The target was an Nbr1 FW domain-containing protein from Chloroflexota, possibly a single domain of a longer chain. The binder was an antibody Fv, with residues numbered sequentially along its heavy and light chains.

Target sequence: MRPWWWICLTCLLGAGLLAACAPSKSTSVVFVPPTAARSATEATPSASMPPPPRASATPQCTPQLRYLEDLSIPDGSIVQPGETLDKRWAVENAGNCNWDASYSLRLIAGPALGAPESMPLYPARAGTQAVIRILFTAPQANGIYRSAWQAFDPRGVPFGDPIFIEIQVGGP

Starting design: VH: EVQLVQSGGDLVQPGGSLRLSCAVSGFTFSKYEMTWVRQAPGRGLEWVSLIDTNGNTYYADSVKGRFTISRDNSKNTLYLQMNSLRVEDTAVYYCARIVQLAISTLVLDYWGQGTLVTVSS VL: DIQMTQSPSALSASVGDRVTITCQASQDILSSLNWYQQKPGKAPKLLIYDASKLYTGVPSRFSGGGSGTDFTFTISSLQPEDIATYYCHQLVDEPFTFGQGTKVELK

Predicted structure:
């Protein structure tokens, strides 16, 4: 079994692109290039009209995630200290955005339970189902633990149903 | 019986255009995603393009900007418009139906018979 | 991009031999890996989906295994009709890539 981090590393190599800026109001993009004015530079041709930089606003999609069911580790499972927990959830991409490496799954409440607090969201095209999986490590201290997670879009906006693991470390 | 019947293959010169068709029967076409896969002579399979049930389209980098996948649900027909053809586009082209057989697994369960496109001067 | 590396590219085996083909994904794709068989001049056919599940009508001598990035395809006892090229494939993320194929021939 490989940690999902390897997916991140591969995606980073291919990430090209597209930090689309939100369009500002009705104004054409206006910026002043950072020009160091030198004593002799007044004859700089005004070659730049800065090109209109911009990712043109494209039609926005609306991301949505619908929780379907737990596929492993039912709520309240009794586990041993330090046990590795292969938690899996079935979800649906219920929006009209495709999930790619620019989407993330992030901790929103409770302890991380040994997982990274942010990870790439598993890819899924709109309208398809997917499995979300996190490898957790049970804490050493006995007690009841709940770790809650939610998807985030490329702009860092949360969307969709939260998902969680709930365990009891140590027990009768 | 599910059938995918392909047509439109031809010999064309570089820079030319061609439209492939895949006529389907035996299922409700509008409910399934569809894809094109090609195979150059003596080579492996290469994914070309995909269209979902909402009409969103996806392309391999090698064909992006030159090929257009489309569907006409009223005619139960999938299309691939190929423009600016190159010698390296020479291949047998297959259409295929996409279905989800497991929560995280999509498959190509039915394939057309293939049609040959030859791009040569 | 998810690259699929298949090994070997070709093999020769006798009828009755066990044949094993491997496929490695460049990223974790869980169990979302499919295997196709293609005979010369024919369209591919689905054999195995979700890494290990047999498609309807596929003989039980075919099997698949693995998860994450490392997958195997096995023919437990090669038959003459199994002479074909075999491909792994993922439909997880664009581009939806195939392995380069493994040609299985009779010795």
């Amino acid at each position: 079994m490989r940690p999902w981090w390897w997916i991140c590393l591969t995606c980073l190599l291919g990430a090209g692109l597209l930090a689309a800026c939100a369009p500002s109001k009705s104004t054409s993009v206006v910026f002043v290039p950072p020009t160091a004015a030198r004593s002799a530079t007044e004859a700089t041709p005004s070659a730049s009209m800065p090109p209109p930089p911009r990712a043109s606003a494209t039609p926005q999609c609306t991301p949505q995630l619908r929780y379907l069911e737990d596929l492993s580790i039912p709520d309240g499972s009794i586990v041993q200290p330090g046990e590795t927990l292969d938690k899996r959830w079935a979800v649906e991409n219920a929006g009209n955005c495709n999930w790619d490496a620019s989407y993330s799954l992030r901790l929103i409440a409770g302890p991380a339970l040994g997982a990274p607090e942010s990870m790439p969201l598993y890819p899924a095209r709109a309208g398809t189902q997917a499995v979300i999986r996190i490898l957790f490590t049970a804490p050493q201290a006995n007690g009841i633990y709940r770790s809650a997670w939610q998807a985030f879009d490329p702009r860092g906006v949360p969307f969709g149903d939260p998902i969680f693991i709930e365990i009891q470390v140590g027990g009768p | 019986e599910v059938q995918l019947v392909q047509s439109g293959g031809d010999l064309v010169q570089p820079g030319g255009s061609l439209r492939l068709s895949c006529a389907v029967s035996g299922f409700t076409f509008s409910k399934y995603e569809m894809t094109w896969v090609r195979q150059a002579p003596g080579r492996g399979l290469e994914w070309v393009s995909l269209i979902d049930t909402n009409g969103n389209t996806y392309y391999a980098d090698s064909v992006k900007g030159r090929f257009t996948i489309s569907r006409d649900n009223s005619k139960n027909t999938l299309y691939l418009q190929m423009n600016s053809l190159r010698v390296e586009d020479t291949a047998v082209y297959y259409c295929a139906r996409i279905v989800q057989l497991a929560i995280s697994t999509l498959v190509l369960d039915y394939w057309g018979q293939g049609t040959l496109v030859t791009v040569s001067s | 991009d998810i690259q699929m590396t298949q090994s070997p590219s070709a093999l020769s085996a006798s009828v009755g031999d066990r044949v094993t083909i491997t496929c490695q994904a460049s990223q974790d794709i869980l169990s979302s890996l499919n295997w196709y068989q293609q005979k010369p001049g024919k369209a591919p056919k689905l054999l195995i989906y979700d890494a290990s599940k047999l498609y309807t009508g596929v003989p039980s001598r075919f099997s698949g295994g693995g998860s994450g990035t490392d997958f195997t395809f096995t023919i437990s006892s090669l038959q003459p009709e199994d002479i074909a090229t075999y491909y792994c494939h993922q439909l997880v993320d664009e581009p939806f890539t195939f392995g380069q194929g493994t040609k299985v021939e009779l010795k």

The site combined target strand residues A90, T128 to V131 and R133 with loop residues N98 and Y122 to R125. Nothing was measured experimentally, so all structures and binding effects here are computational predictions. Each trial applied one or more swaps to the parent, the best design up to that point.

## Trial 1: heavy L106E, light I29F

Heavy L106, in CDR-H3, grazed target R125 and T128, while the backbone of light I29, in CDR-L1, hydrogen-bonded to target Y122. The double swap ranked better and became the parent. The pose shifted, F29 kept the backbone bond, and E106 formed a salt bridge with R125. Charge pairing was a plausible cause, though this trial could not separate the swaps.

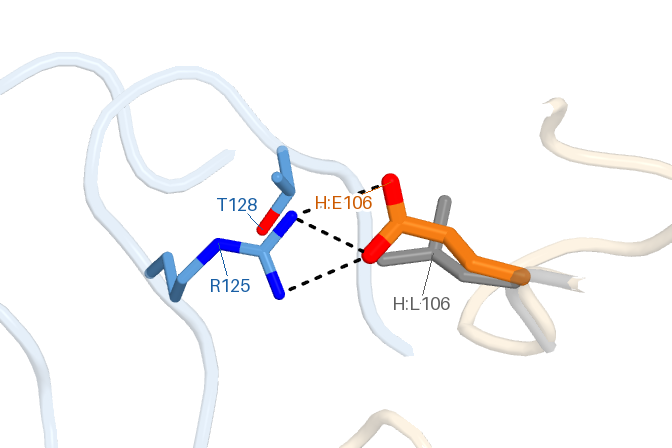
Heavy L106E near target R125 and T128, with the old side chain gray, the new one orange and target residues blue. Here and below, any dashes link polar atoms that lie close in one sampled model; a bond that most other predictions lack is treated as absent in the text.

## Trial 2: light D93R

Light D93, in CDR-L3, lay against target P123. Arginine there ranked far worse, and no reliable pose emerged. A long, positive side chain may have been hard to accommodate, but the contacts did not show why.

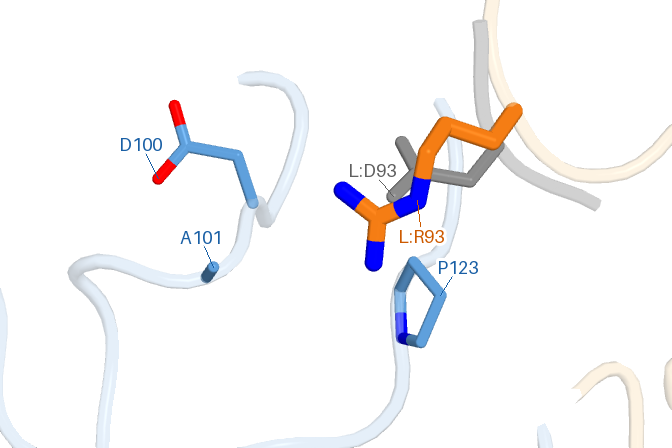
Light D93R with target D100, A101 and P123.

## Trial 3: light L30I, light F96W

Light L30 rested on target Y122 and R133, and light F96, in CDR-L3, brushed R125. Together the swaps were predicted to destabilize the complex. I30 kept the same partners and W96 pressed more fully on R125, but heavy I103 lost touch with target L71. Extra bulk or altered branching may have disturbed the fit.

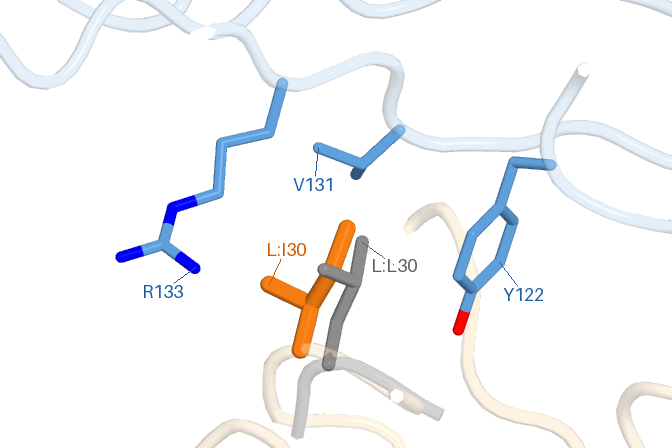
Light L30I beside target Y122, V131 and R133.

## Trial 4: light F29Y

The backbone of light F29 hydrogen-bonded to target Y122. The tyrosine variant ranked worse. In a shifted pose, Y29 only skimmed Y122, and heavy I103 left target L71. The added hydroxyl may have displaced the loop enough to break the backbone bond.

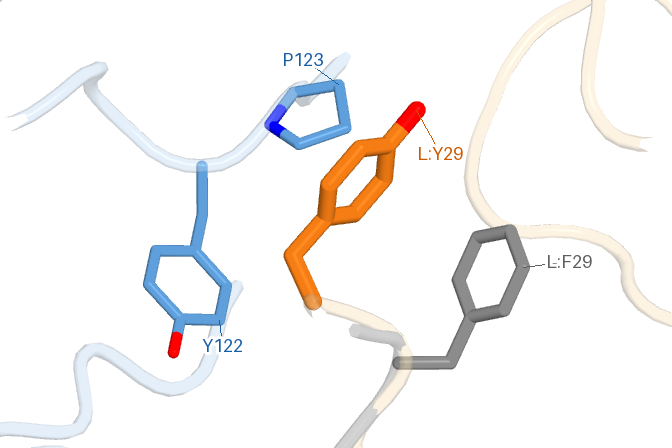
Light F29Y near target Y122 and P123.

## Trial 5: heavy E106L

This swap restored leucine where heavy E106 formed a salt bridge with target R125. The prediction was a less stable complex. L106 hardly reached R125, and the contact between heavy I103 and target L71 disappeared. The reversal isolated a benefit from E106, most likely its charge pairing, so glutamate stayed.

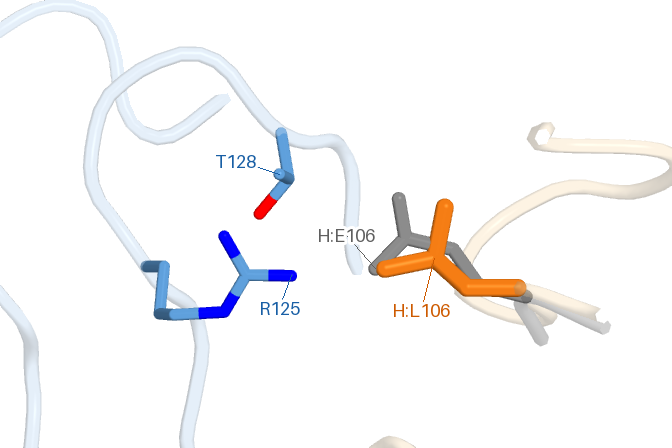
Heavy E106L with target R125 and T128.

## Trial 6: heavy Y58F, light F29K

Heavy Y58, in CDR-H2, hydrogen-bonded to target N98 and lay against R125, while light F29 made its backbone bond to Y122. The pair ranked far worse, leaving the pose uncertain. Removing the tyrosine hydroxyl or replacing a hydrophobic ring with charged lysine could each have contributed.

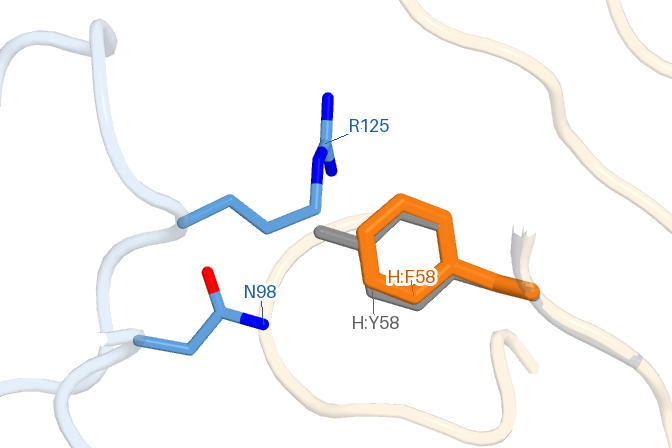
Heavy Y58F beside target N98 and R125.

## Trial 7: heavy N56I, light S32M

Heavy N56, in CDR-H2, had no consistent target contact, whereas light S32, in CDR-L1, hydrogen-bonded to target Y122. These swaps were predicted to destabilize the complex greatly, and the binder could not be placed reliably. Methionine was bulkier and lacked serine's hydroxyl, but its effect could not be separated from that of I56.

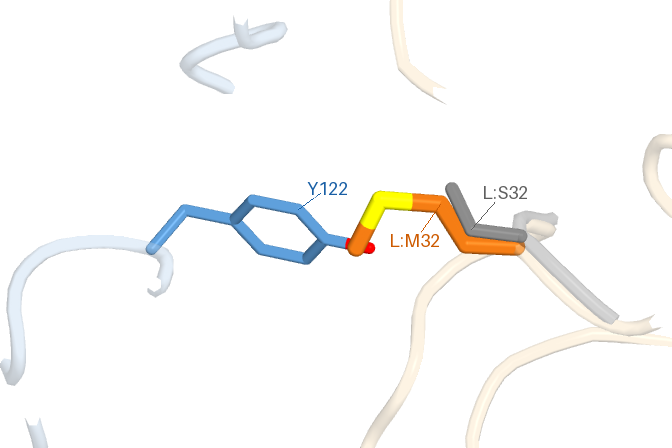
Light S32M next to target Y122.

## Trial 8: light D28G, light S32T

Light D28, in CDR-L1, made only glancing contact with target Y122, the hydrogen-bond partner of light S32. The variant ranked far worse and had no dependable pose. Threonine retained a hydroxyl, so crowding by its methyl group or loosening of the loop by glycine were possible explanations.

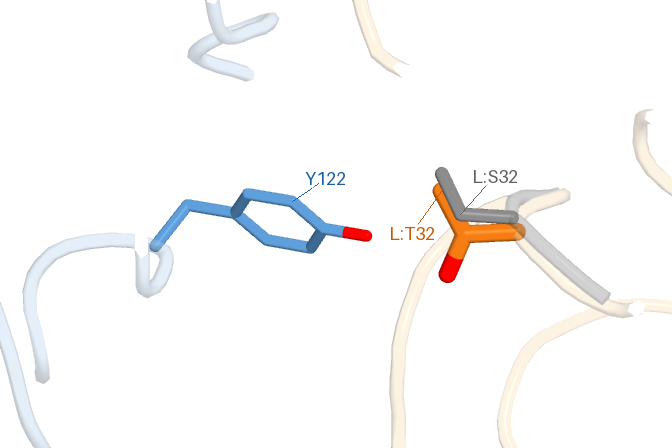
Light S32T next to target Y122.

## Trial 9: heavy Y58N

Heavy Y58 offered a hydrogen bond to target N98 and a broad face to R125. With asparagine, the design ranked worse. The pose moved and N58 only grazed N98, although heavy Q100 gained a hydrogen bond to the backbone of target Q129. Asparagine was probably too short to take over either role of the tyrosine.

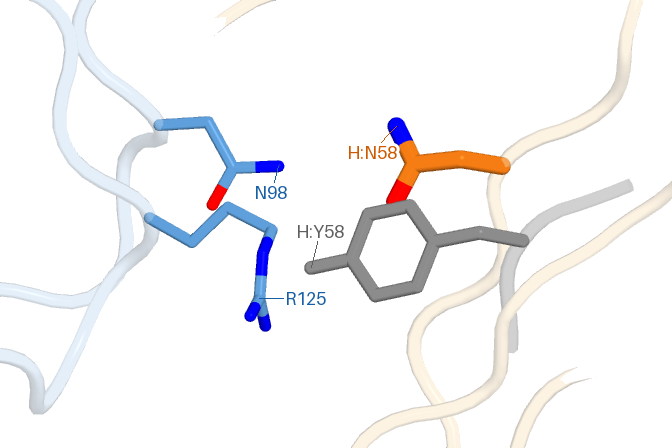
Heavy Y58N with target N98 and R125.

## Trial 10: heavy L50E

Heavy L50, in CDR-H2, touched target R125 lightly. Glutamate was predicted to destabilize the complex severely, with no trustworthy pose. R125 already paired with heavy E33 and E106, so another acid may have brought repulsion and the cost of burying a charge.

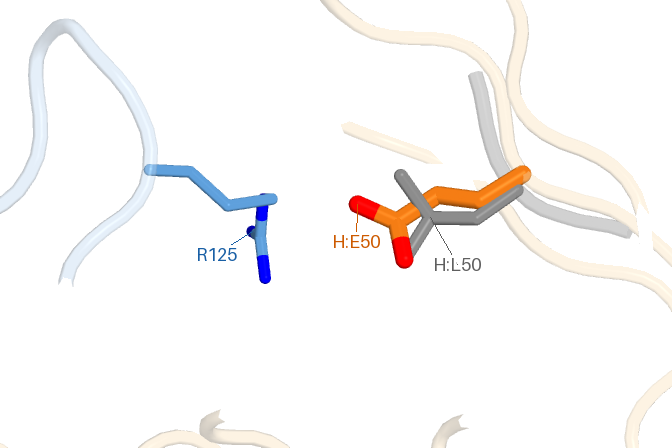
Heavy L50E near target R125.

## Trial 11: light D28G, light F29L

Light D28 skirted target Y122, and the backbone of light F29 bonded to it. This combination ranked far worse, and its pose was unresolved. Glycine and the loss of the ring may have unsettled CDR-L1. D28G had also featured in trial 8, which made it a suspect, but it was never tested alone.

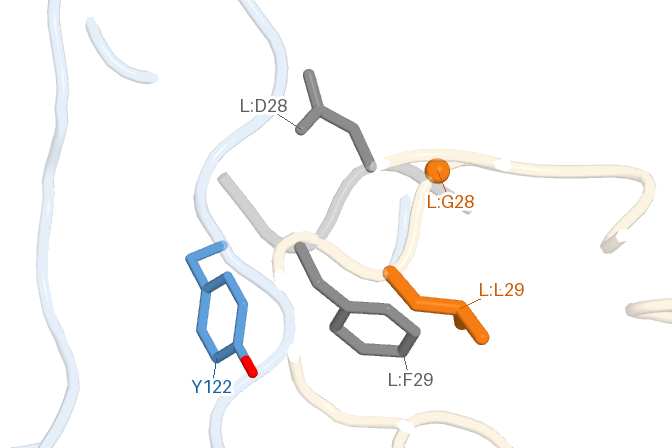
Light F29L and D28G near target Y122.

## Trial 12: heavy E33D

Heavy E33, in CDR-H1, formed a salt bridge with target R125. The shorter acid was predicted to stabilize the complex and was carried forward. D33 kept the bridge, so the contacts alone did not explain the gain. Aspartate may have held the charge in place with less side-chain flexibility.

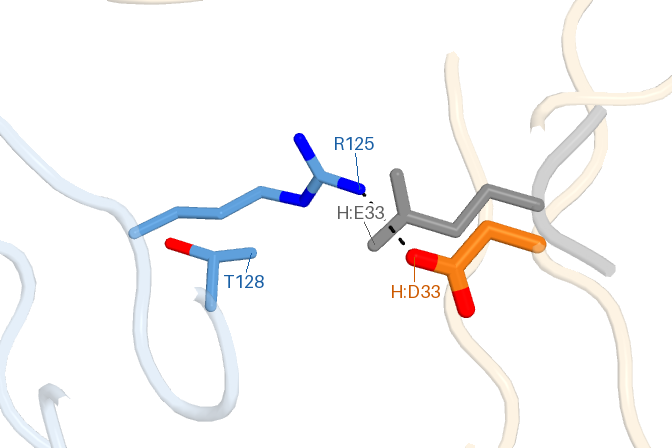
Heavy E33D with target R125 and T128.

## Trial 13: heavy I103W

Heavy I103, in CDR-H3, covered target A90, Q129, A130 and V131. Tryptophan ranked about the same, and the parent was kept. In a shifted pose, W103 held A90 and Q129 and reached target F31, L68 and L71, but gave up A130 and V131. Heavy Q100 and S104 rearranged their contacts, and light L30 left V131. The gains and losses seemed to cancel.

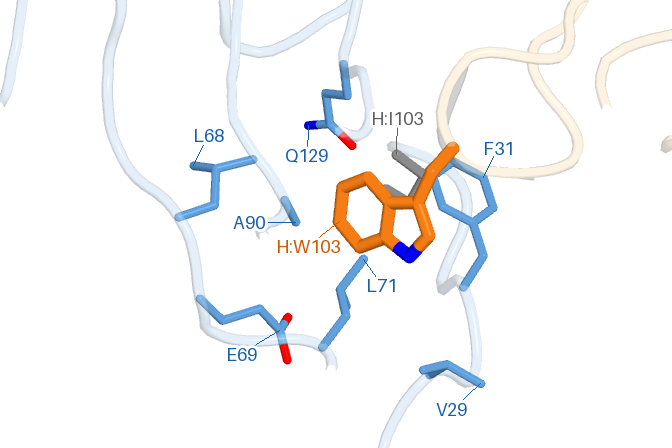
Heavy I103W among target F31, L68, L71, A90 and Q129.

## Trial 14: heavy L50I

In this parent, heavy L50 sat against target R125. Its isomer ranked worse. I50 made only slight contact with R125, and although light F96 closed in on that arginine, light L30 lost target R133. Hydrophobicity alone appeared insufficient, with leucine's shape the better fit.

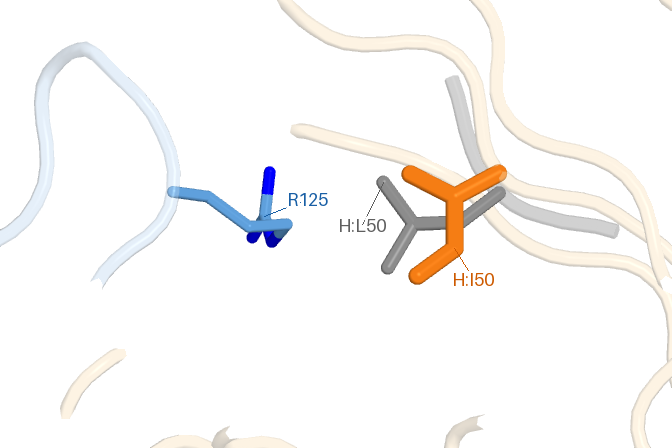
Heavy L50I beside target R125.

## Trial 15: heavy I103P

Heavy I103 still lay across target A90 and Q129 to V131. Proline ranked better, giving a new parent. P103 kept those partners while its neighbours adjusted. Heavy S104 gained a backbone-to-backbone hydrogen bond with Q129 and traded contact with A130 for Y122, and heavy Q100 moved its hydrogen bond to the Q129 backbone. Light S32 lost its bond to Y122. Proline probably stiffened CDR-H3 in a shape suited to pairing with the target strand.

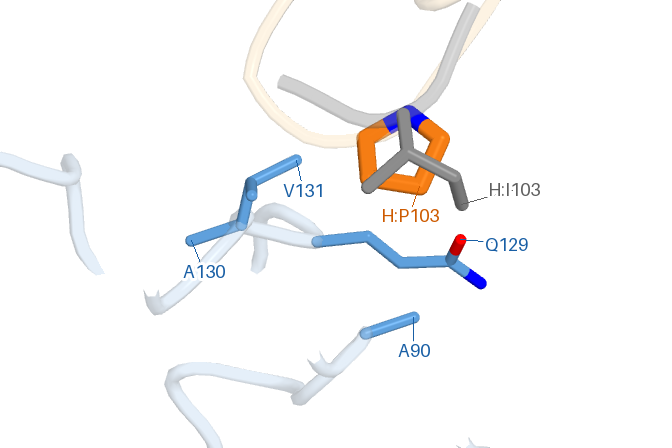
Heavy I103P against target A90, Q129, A130 and V131.

## Trial 16: light D28R

Light D28 remained at the fringe of target Y122. Reversing its charge was predicted to destabilize the complex. R28 was just as peripheral, but the pose shifted: light F29 lost its backbone bond to Y122, while the light L30 backbone and light S32 gained bonds to it. The cost was probably indirect, through the positioning of CDR-L1.

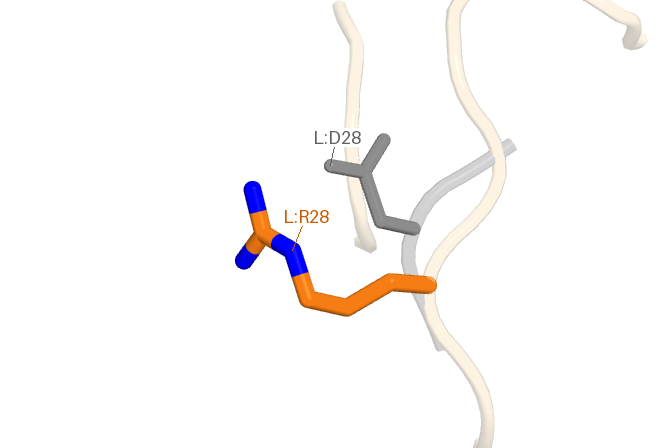
Light D28R, with no target residue close enough to be drawn.

## Trial 17: heavy P103R, heavy S104R

Heavy P103 covered target A90 and Q129 to V131. Heavy S104 touched Y122 and V131 and hydrogen-bonded to the backbones of Q129 and V131. The arginine pair ranked far worse, with no credible pose. Long, charged side chains likely suited neither the largely nonpolar patch nor the close backbone approach.

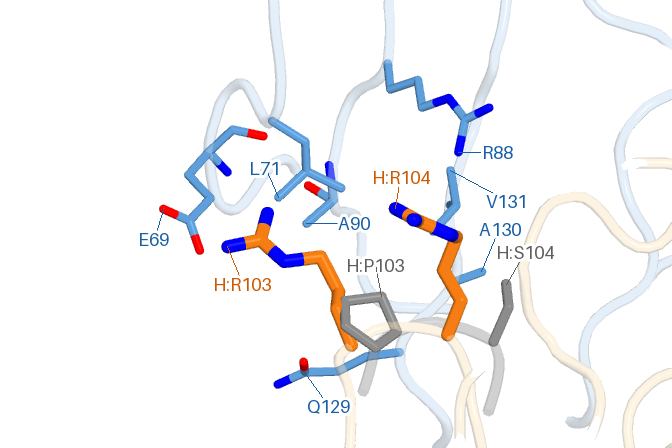
Heavy P103R and S104R near target E69, L71, R88, A90 and Q129 to V131.

## What the predictions favored

The best design came from trial 15 and carried heavy E33D, I103P and L106E with light I29F. It ranked far better than the start, and its interface was predicted with confidence.

Final design: VH: EVQLVQSGGDLVQPGGSLRLSCAVSGFTFSKYDMTWVRQAPGRGLEWVSLIDTNGNTYYADSVKGRFTISRDNSKNTLYLQMNSLRVEDTAVYYCARIVQLAPSTEVLDYWGQGTLVTVSS VL: DIQMTQSPSALSASVGDRVTITCQASQDFLSSLNWYQQKPGKAPKLLIYDASKLYTGVPSRFSGGGSGTDFTFTISSLQPEDIATYYCHQLVDEPFTFGQGTKVELK

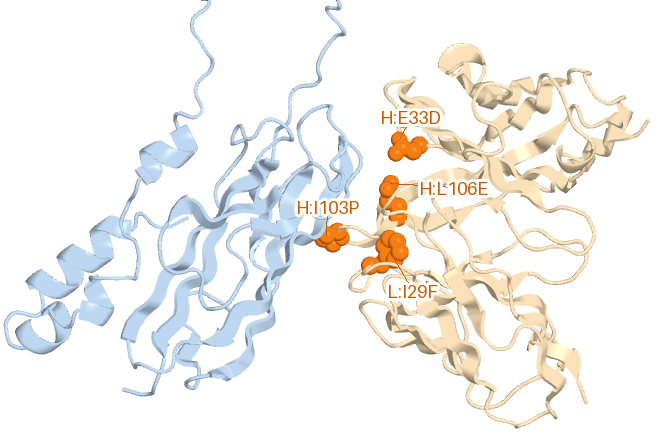
The final complex, with the target pale blue, the binder pale orange and side chains that differ from the start as orange spheres.

At target R125, the predictions favored acids at heavy 33 and 106, with aspartate preferred at 33, alongside packing from heavy L50, heavy Y58 and light F96. Heavy 58 suited a long aromatic side chain that could also hydrogen-bond to target N98.

At target A90 and Q129 to V131, they favored a compact, rigid proline at heavy 103, with heavy Q100 and S104 bonding to the target backbone. Around target Y122 and P123, they favored keeping light F29 for its backbone bond, with light L30, V92 and D93 providing packing.

The swaps to avoid were glutamate or isoleucine at heavy 50, asparagine at heavy 58, tyrosine at light 29, and arginine at light 28, light 93 or heavy 103 and 104 together. Glycine at light 28 and larger residues at light 32 also looked risky, though they were tried only in combinations.